The binder covers a mostly helical surface of ribonuclease VapC from a Thermoleophilaceae bacterium, where a few hydrophobic side chains lie among arginines and glutamates. All structures and binding outcomes described here are computed, not measured.

Target sequence: MGPAGMTGYGGPVLLDMSAWARVLLDRVEAGDRARFEEAVRADEILTCEPFLLEALYSARDGGEYGRLEERLGALPGVAGGPSPLPLALDTQAELARSRSVSHRVKPVDLLLAAIAHEHALGILHYDRDYDTISEHTRLRVRSVWIARRGSLA

Starting binder, 64 residues: MKIGYHLYRLSVALDRSDSDDHEEIDSHFDTIAEVRQLKAAGEIEAAERLLRSLMEAVSAFLSR

Structure prediction before any mutation:
């Protein structure tokens, strides 16, 4: 095992709003921030359209929207592949049938998980929903916390 | 050259700037957008030339 396995997220990851919000608000500690920045340099932090819709929704006006769009657009995007919608819906149904966890996972989280599964990517987040999906469904999603669970507000 | 990485870093630096010159900040973001458009069009050499010019301009701007 090389140094990259000790300093990265184990490969390319889709960025989730729960991790992005903490980066944007400067809430991540120095070591975890350095890991994020190294992953950005390596083109291992990827965006997808459901994430972009959610992140850009948070902009307060057109000026902030444009600046955020340029910052996020500097990151590589996931393109191509089948629509994630059928798989996301099937995954929601799988959670409902499990009887051990709730199907009431945010639709955007289901979409990201479906995209990550189809492209063999991890997901960088701070949201237990991705552990729930990884543990209780057939999706093969590498769930990666941007920081130790419970360490951030 | 890691065009995306440098554009990301420039956007962070401009967002953190204490400058009141909002017109120049907006102009730099317009240039970021132009670099992205050139890259998306496959005009990699042009994108890199513009990016290098932008990096120098932003460095000078932030040093005031």
């Amino acid at each position: 095992m090389g140094p990259a396995g000790m300093t990265g997220y184990g490969g390319p990851v889709l960025l989730d709003m729960s991790a992005w919000a903490r980066v944007l608000l400067d809430r991540v500690e120095a070591g975890d921030r350095a890991r994020f920045e190294e992953a950005v340099r390596a083109d291992e932090i990827l965006t997808c359209e459901p994430f972009l819709l959610e992140a850009l929704y948070s902009a307060r006006d057109g000026g902030e929207y444009g600046r955020l769009e340029e910052r996020l657009g500097a990151l590589p995007g996931v393109a191509g592949g089948p629509s994630p919608l059928p798989l996301a819906l099937d995954t929601q149904a799988e959670l409902a049938r499990s009887r051990s966890v709730s199907h009431r996972v945010k639709p955007v989280d289901l979409l990201l998980a479906a995209i990550a599964h189809e492209h063999a990517l991890g997901i960088l987040h701070y949201d237990r929903d991705y552990d729930t999906i990884s543990e209780h469904t057939r999706l093969r999603v590498r769930s990666v916390w941007i920081a130790r669970r419970g360490s951030l507000a | 050259m890691k065009i995306g990485y440098h554009l990301y870093r420039l956007s962070v630096a401009l967002d953190r700037s204490d400058s009141d010159d909002h017109e120049e900040i907006d102009s730099h973001f317009d240039t970021i957008a132009e670099v992205r458009q050139l890259k998306a069009a496959g005009e990699i050499e042009a994108a890199e030339r513009l990016l290098r010019s932008l990096m120098e301009a932003v460095s000078a701007f932030l040093s005031r």

In the binder's first helix, Tyr5 rests on target Val40 and Arg41, Tyr8 meets the hydrophobic patch, and Asp15 pairs with target arginines. The second helix lies against target Arg67, Glu70 and Gly73. Each step mutates the baseline, the best binder so far, and is judged against it.

## Step 1: Position 8

Tyr8→Met replaces a ring that packs against target Trp20, Val40, Arg71 and Leu75. The mutation is strongly disfavored by the calculation. No reliable binding pose emerges, suggesting that a flexible hydrophobic chain cannot stand in for the broad aromatic ring.

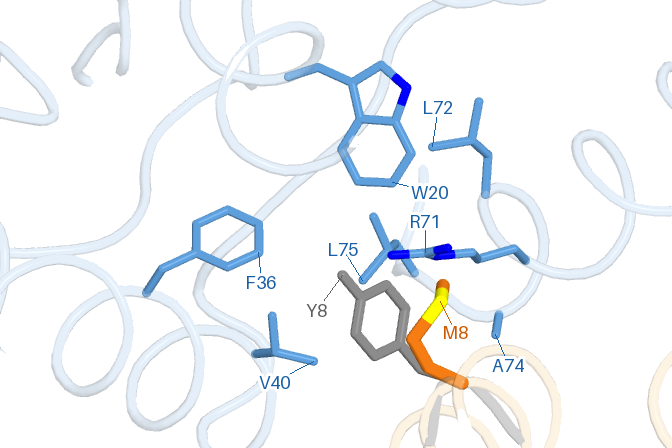
Tyr8→Met laid onto the baseline pose, with the old side chain gray, the new one orange, and target residues including Trp20, Val40 and Leu75 blue. These views use one predicted model apiece and draw its polar contacts as dashes; some don't hold up in repeat predictions, and the text doesn't count them.

## Step 2: Positions 8 and 36

Tyr8→Lys + Arg36→His changes the same ring and a second-helix arginine, which forms a salt bridge with target Glu70 and a hydrogen bond to the backbone of target Gly73. The calculation strongly disfavors the pair and cannot place the binder confidently. Lysine would bring charge into a hydrophobic patch, and histidine lacks arginine's reach; either could be responsible.

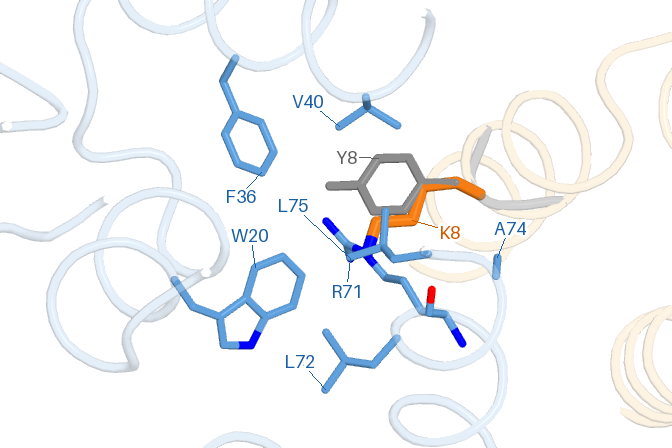
Tyr8→Lys laid onto the baseline pose, near target Trp20, Val40 and Leu75.

## Step 3: Position 11

Ser11→Thr adds a methyl group to a first-helix residue touching target Arg71. This change is favored and enters the baseline. Threonine hydrogen-bonds to Arg71 and also touches target Glu70, perhaps because branching holds its hydroxyl in a useful orientation.

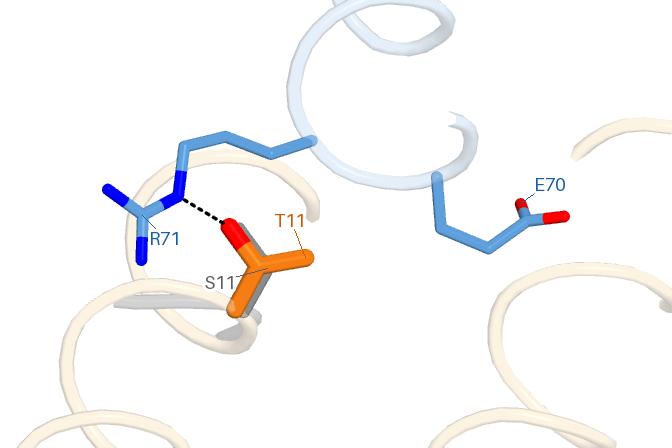
Ser11→Thr beside target Glu70 and Arg71.

## Step 4: Positions 15 and 29

Asp15→Asn + Phe29→Val alters an aspartate paired with target Arg67 and Arg71, and a second-helix ring resting on target Arg67 and Glu70. The result is heavily disfavored, with no dependable pose. Lost charge attraction, reduced packing or both may explain it.

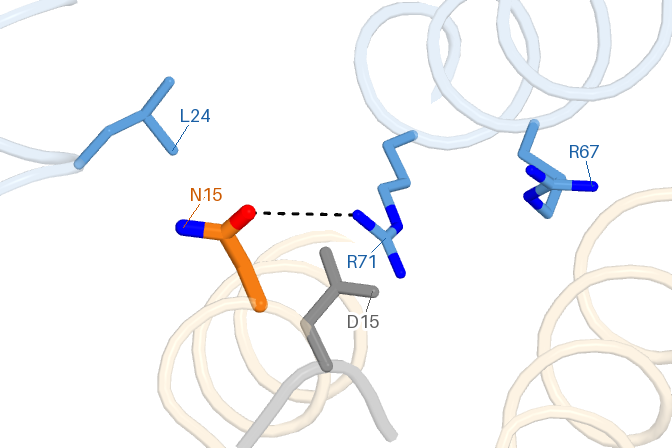
Asp15→Asn near target Arg67 and Arg71.

## Step 5: Positions 29 and 33

Phe29→Tyr + Ala33→Arg changes that ring and a nearby alanine that only grazes target Glu70. The calculation favors the pair, and both carry forward. Tyr29 keeps the ring's contacts, while binder Arg33 forms salt bridges with target Glu69 and Glu70. These probably outweigh the bridge lost between binder Asp15 and target Arg67.

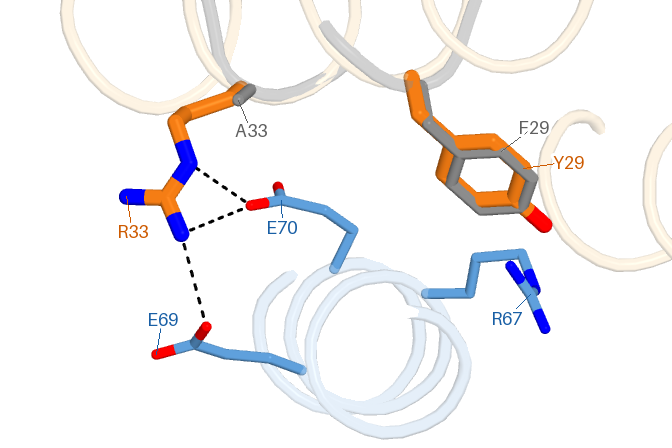
Phe29→Tyr + Ala33→Arg with target Arg67, Glu69 and Glu70.

## Step 6: Positions 12 and 16

Val12→Tyr + Arg16→Asn acts on the first helix, where valine brushes target Arg71 and arginine sits near the like-charged target Arg33. The combination is disfavored. Tyr12 packs against Arg71, but Asn16 finds no steady partner, and binder Arg33 loses its bridge to target Glu69, which may contribute.

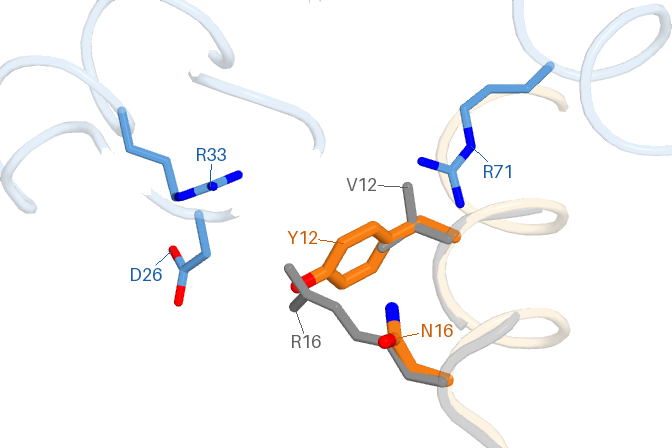
Val12→Tyr + Arg16→Asn with target Asp26, Arg33 and Arg71.

## Step 7: Positions 29 and 36

Tyr29→Leu + Arg36→His replaces the ring over target Arg67 and Glu70 and the arginine bonded to target Glu70 and Gly73. The variant is strongly disfavored, and its placement is uncertain. His36 also appears in step 2, but neither step isolates its effect.

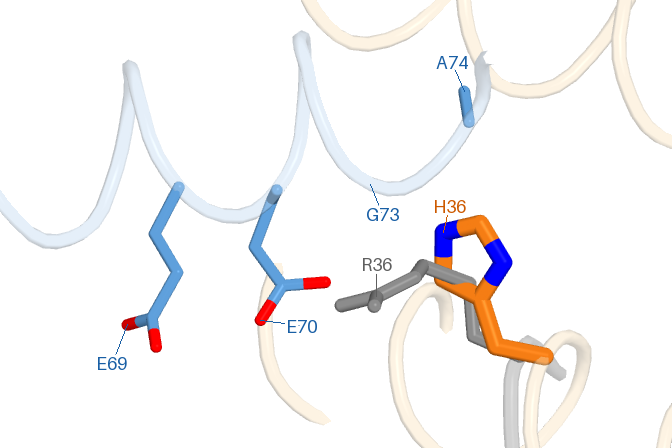
Arg36→His near target Glu70 and Gly73.

## Step 8: Positions 12 and 36

Val12→Thr + Arg36→Leu changes the valine skimming target Arg71 and the same bonded arginine. The calculation disfavors this by a wide margin. Thr12 hydrogen-bonds to Arg71, while binder Thr11 loses its own bonds there. Leu36 still touches target Glu70 and Gly73, but packing seems a poor substitute for arginine's polar interactions.

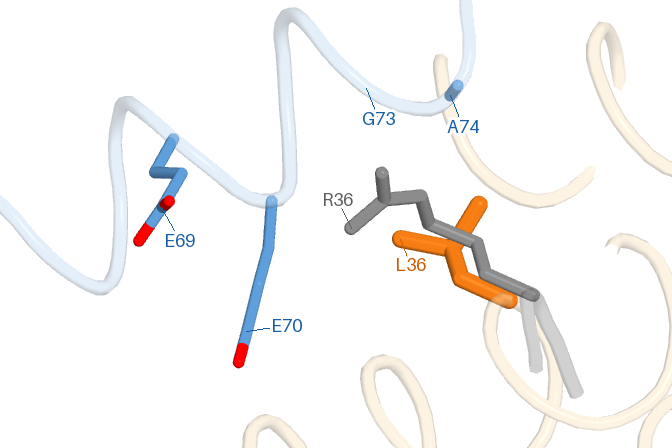
Arg36→Leu beside target Glu70 and Gly73.

## Step 9: Positions 2 and 4

Lys2→Gln + Gly4→Trp alters a loop lysine lightly touching target Arg41, Ala42 and Asp43, and a first-helix glycine just reaching target Ala74. The pair is sharply disfavored and yields no trustworthy pose. Tryptophan may be too bulky here, though the two mutations are not tested separately.

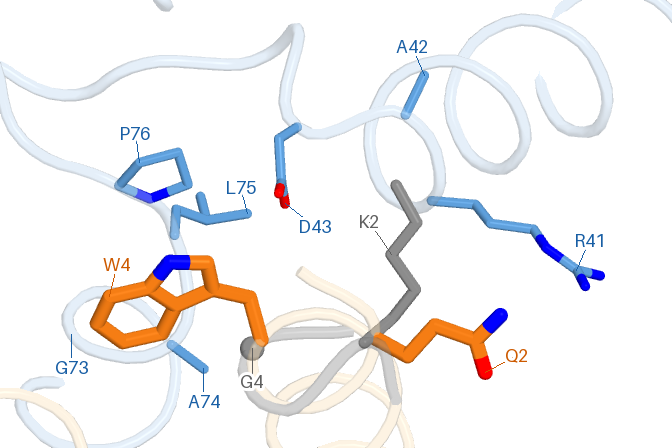
Lys2→Gln + Gly4→Trp near target Arg41, Asp43 and Ala74.

## Step 10: Positions 2 and 9

Lys2→Pro + Arg9→Met changes that lysine and a first-helix arginine with no steady target contact. Favored by the calculation, the pair joins the baseline. Pro2 rests against target Arg41 and Met9 against target Glu37, although binder Thr11 and Ile32 lose contact with target Glu70. The new packing may help, as may shedding positive charge near an arginine-rich surface.

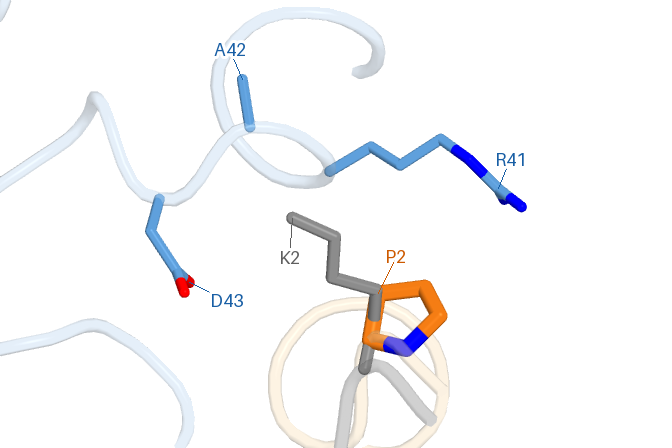
Lys2→Pro with target Arg41, Ala42 and Asp43.

## Step 11: Positions 11 and 16

Thr11→Glu + Arg16→Asn replaces the threonine hydrogen-bonded to target Arg71 and the arginine near target Arg33. The calculation strongly disfavors the variant, leaving its pose unresolved. Glutamate might attract Arg71, but it is longer than threonine and could be repelled by target Glu70.

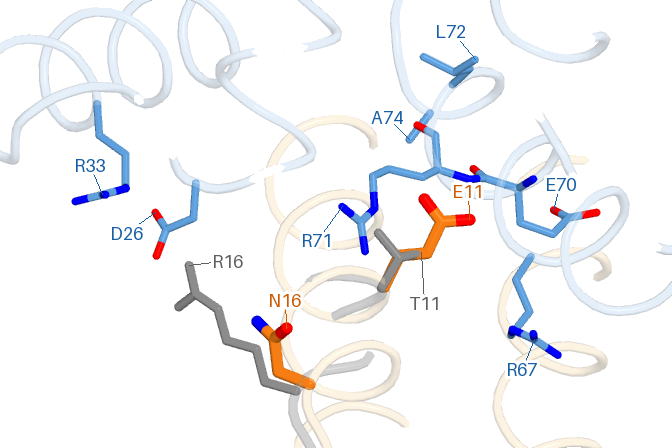
Thr11→Glu + Arg16→Asn laid onto the baseline pose, near target Arg33, Glu70 and Arg71.

## Step 12: Positions 2 and 8

Pro2→Met + Tyr8→Asp exchanges the proline against target Arg41 and the ring on the hydrophobic patch. This is heavily disfavored, and no convincing complex forms. Aspartate is the likelier cause, being small, charged and costly to bury.

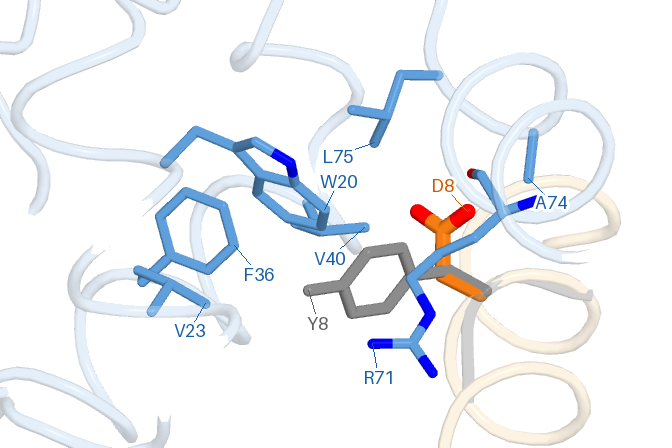
Tyr8→Asp laid onto the baseline pose, among target Trp20, Val40 and Leu75.

## Step 13: Positions 15 and 36

Asp15→His + Arg36→Leu changes the salt-bridge partners of target Arg71 and Glu70, respectively. The pair is strongly disfavored. His15 hardly reaches Arg71, and Leu36 offers only packing, so the missing charge pairs are a plausible cause.

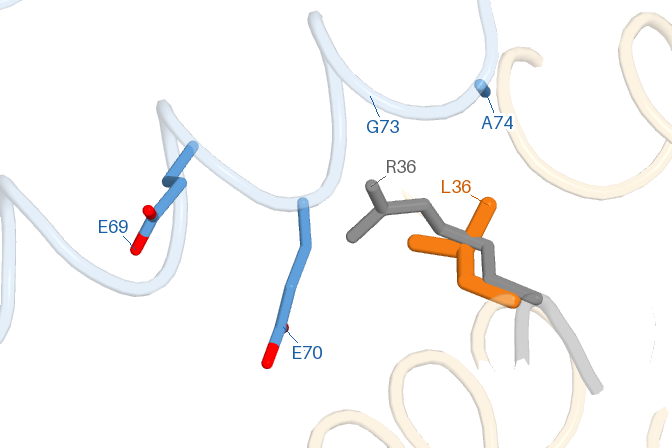
Arg36→Leu with target Glu70, Gly73 and Ala74.

## Step 14: Positions 8 and 9

Tyr8→Phe + Met9→Arg removes the hydroxyl from the ring on the hydrophobic patch and replaces the methionine touching target Glu37. The calculation disfavors the combination. Phe8 keeps the ring's contacts, whereas Arg9 has no lasting partner. That points to the loss of methionine, without excluding a role for the hydroxyl.

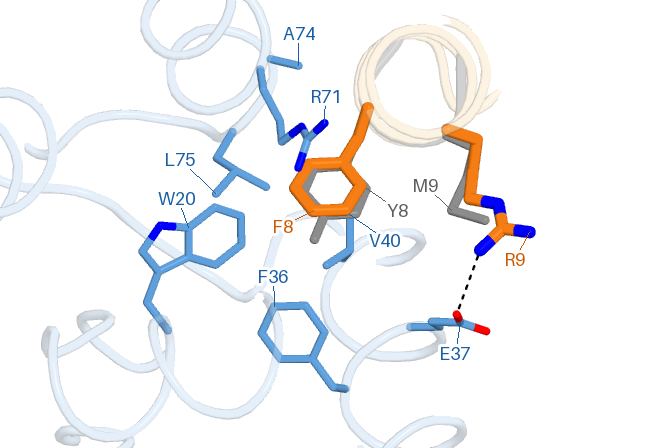
Tyr8→Phe + Met9→Arg with target Trp20, Glu37 and Val40.

## Step 15: Position 29

Tyr29→Phe restores the original ring over target Arg67 and Glu70. The calculation is essentially indifferent, and the baseline keeps tyrosine. Phenylalanine makes the same contacts, so the hydroxyl appears dispensable and binder Arg33 probably accounts for the gain in step 5.

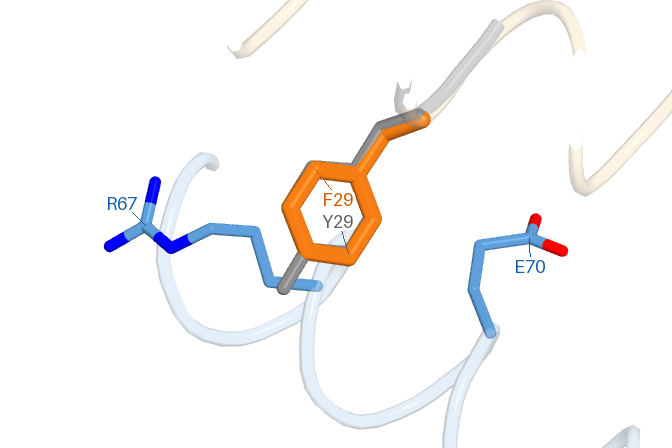
Tyr29→Phe beside target Arg67 and Glu70.

## Step 16: Positions 16 and 29

Arg16→Gln + Tyr29→Arg changes the arginine near target Arg33 and that same ring. The variant is disfavored. Gln16 makes no steady contact. Arg29 bridges to target Glu70, but binder Arg33 and Arg36 lose their bridges to it. Despite added packing along the first helix, competition for one carboxylate appears costly.

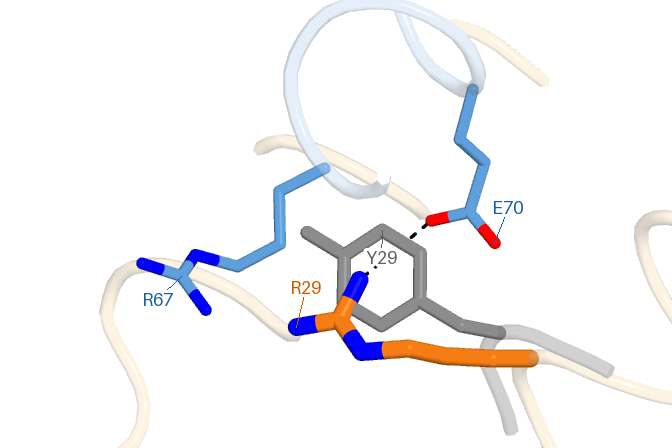
Tyr29→Arg beside target Arg67 and Glu70.

## Step 17: Positions 8 and 16

Tyr8→Phe + Arg16→Asp alters the ring on the hydrophobic patch and reverses the charge near target Arg33. This pairing is disfavored by the calculation. Phe8 retains the ring's contacts and adds target Phe36, while Asp16 finds no stable partner. The contacts do not explain the result.

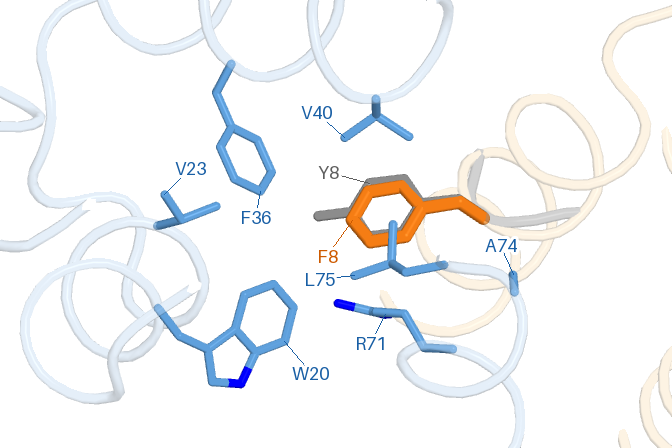
Tyr8→Phe among target Trp20, Phe36, Val40 and Leu75.

## The resulting design

The best design is the baseline from step 10, carrying Lys2→Pro + Arg9→Met + Ser11→Thr + Phe29→Tyr + Ala33→Arg. It is strongly favored over the start, and its interface is predicted with confidence.

Final sequence: MPIGYHLYMLTVALDRSDSDDHEEIDSHYDTIREVRQLKAAGEIEAAERLLRSLMEAVSAFLSR

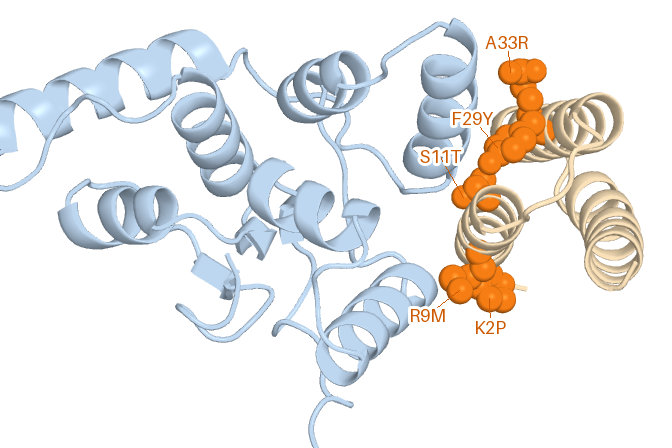
The final complex, with the target pale blue, the binder pale orange and side chains that differ from the start as orange spheres.

## What this target wants

On the binder's first helix, the predictions favor an aromatic ring at position 8, with tyrosine the best supported, covering target Trp20, Val40 and Leu75. Target Arg71 is best met by a small hydrogen-bonding threonine at 11 and an acidic aspartate at 15. Uncharged packing from binder Pro2, Tyr5 and Met9 extends the interface across target Glu37, Val40 and Arg41, though Tyr5 is never varied.

On the second helix, they favor tyrosine or phenylalanine at 29 and arginines at 33 and 36, long enough to pair with target Glu70 and, from 36, to reach the target backbone.

They disfavor variants that give up either ring at 8 or 29, remove the charge at 15 or 36, or crowd another arginine onto target Glu70. Variants with tryptophan at 4, glutamate at 11 or a replacement for Val12 also fare poorly, as does every variant replacing binder Arg16, despite its like-charged neighbor. Most of these cautions come from paired mutations, so they apply more firmly to the combinations than to any single residue.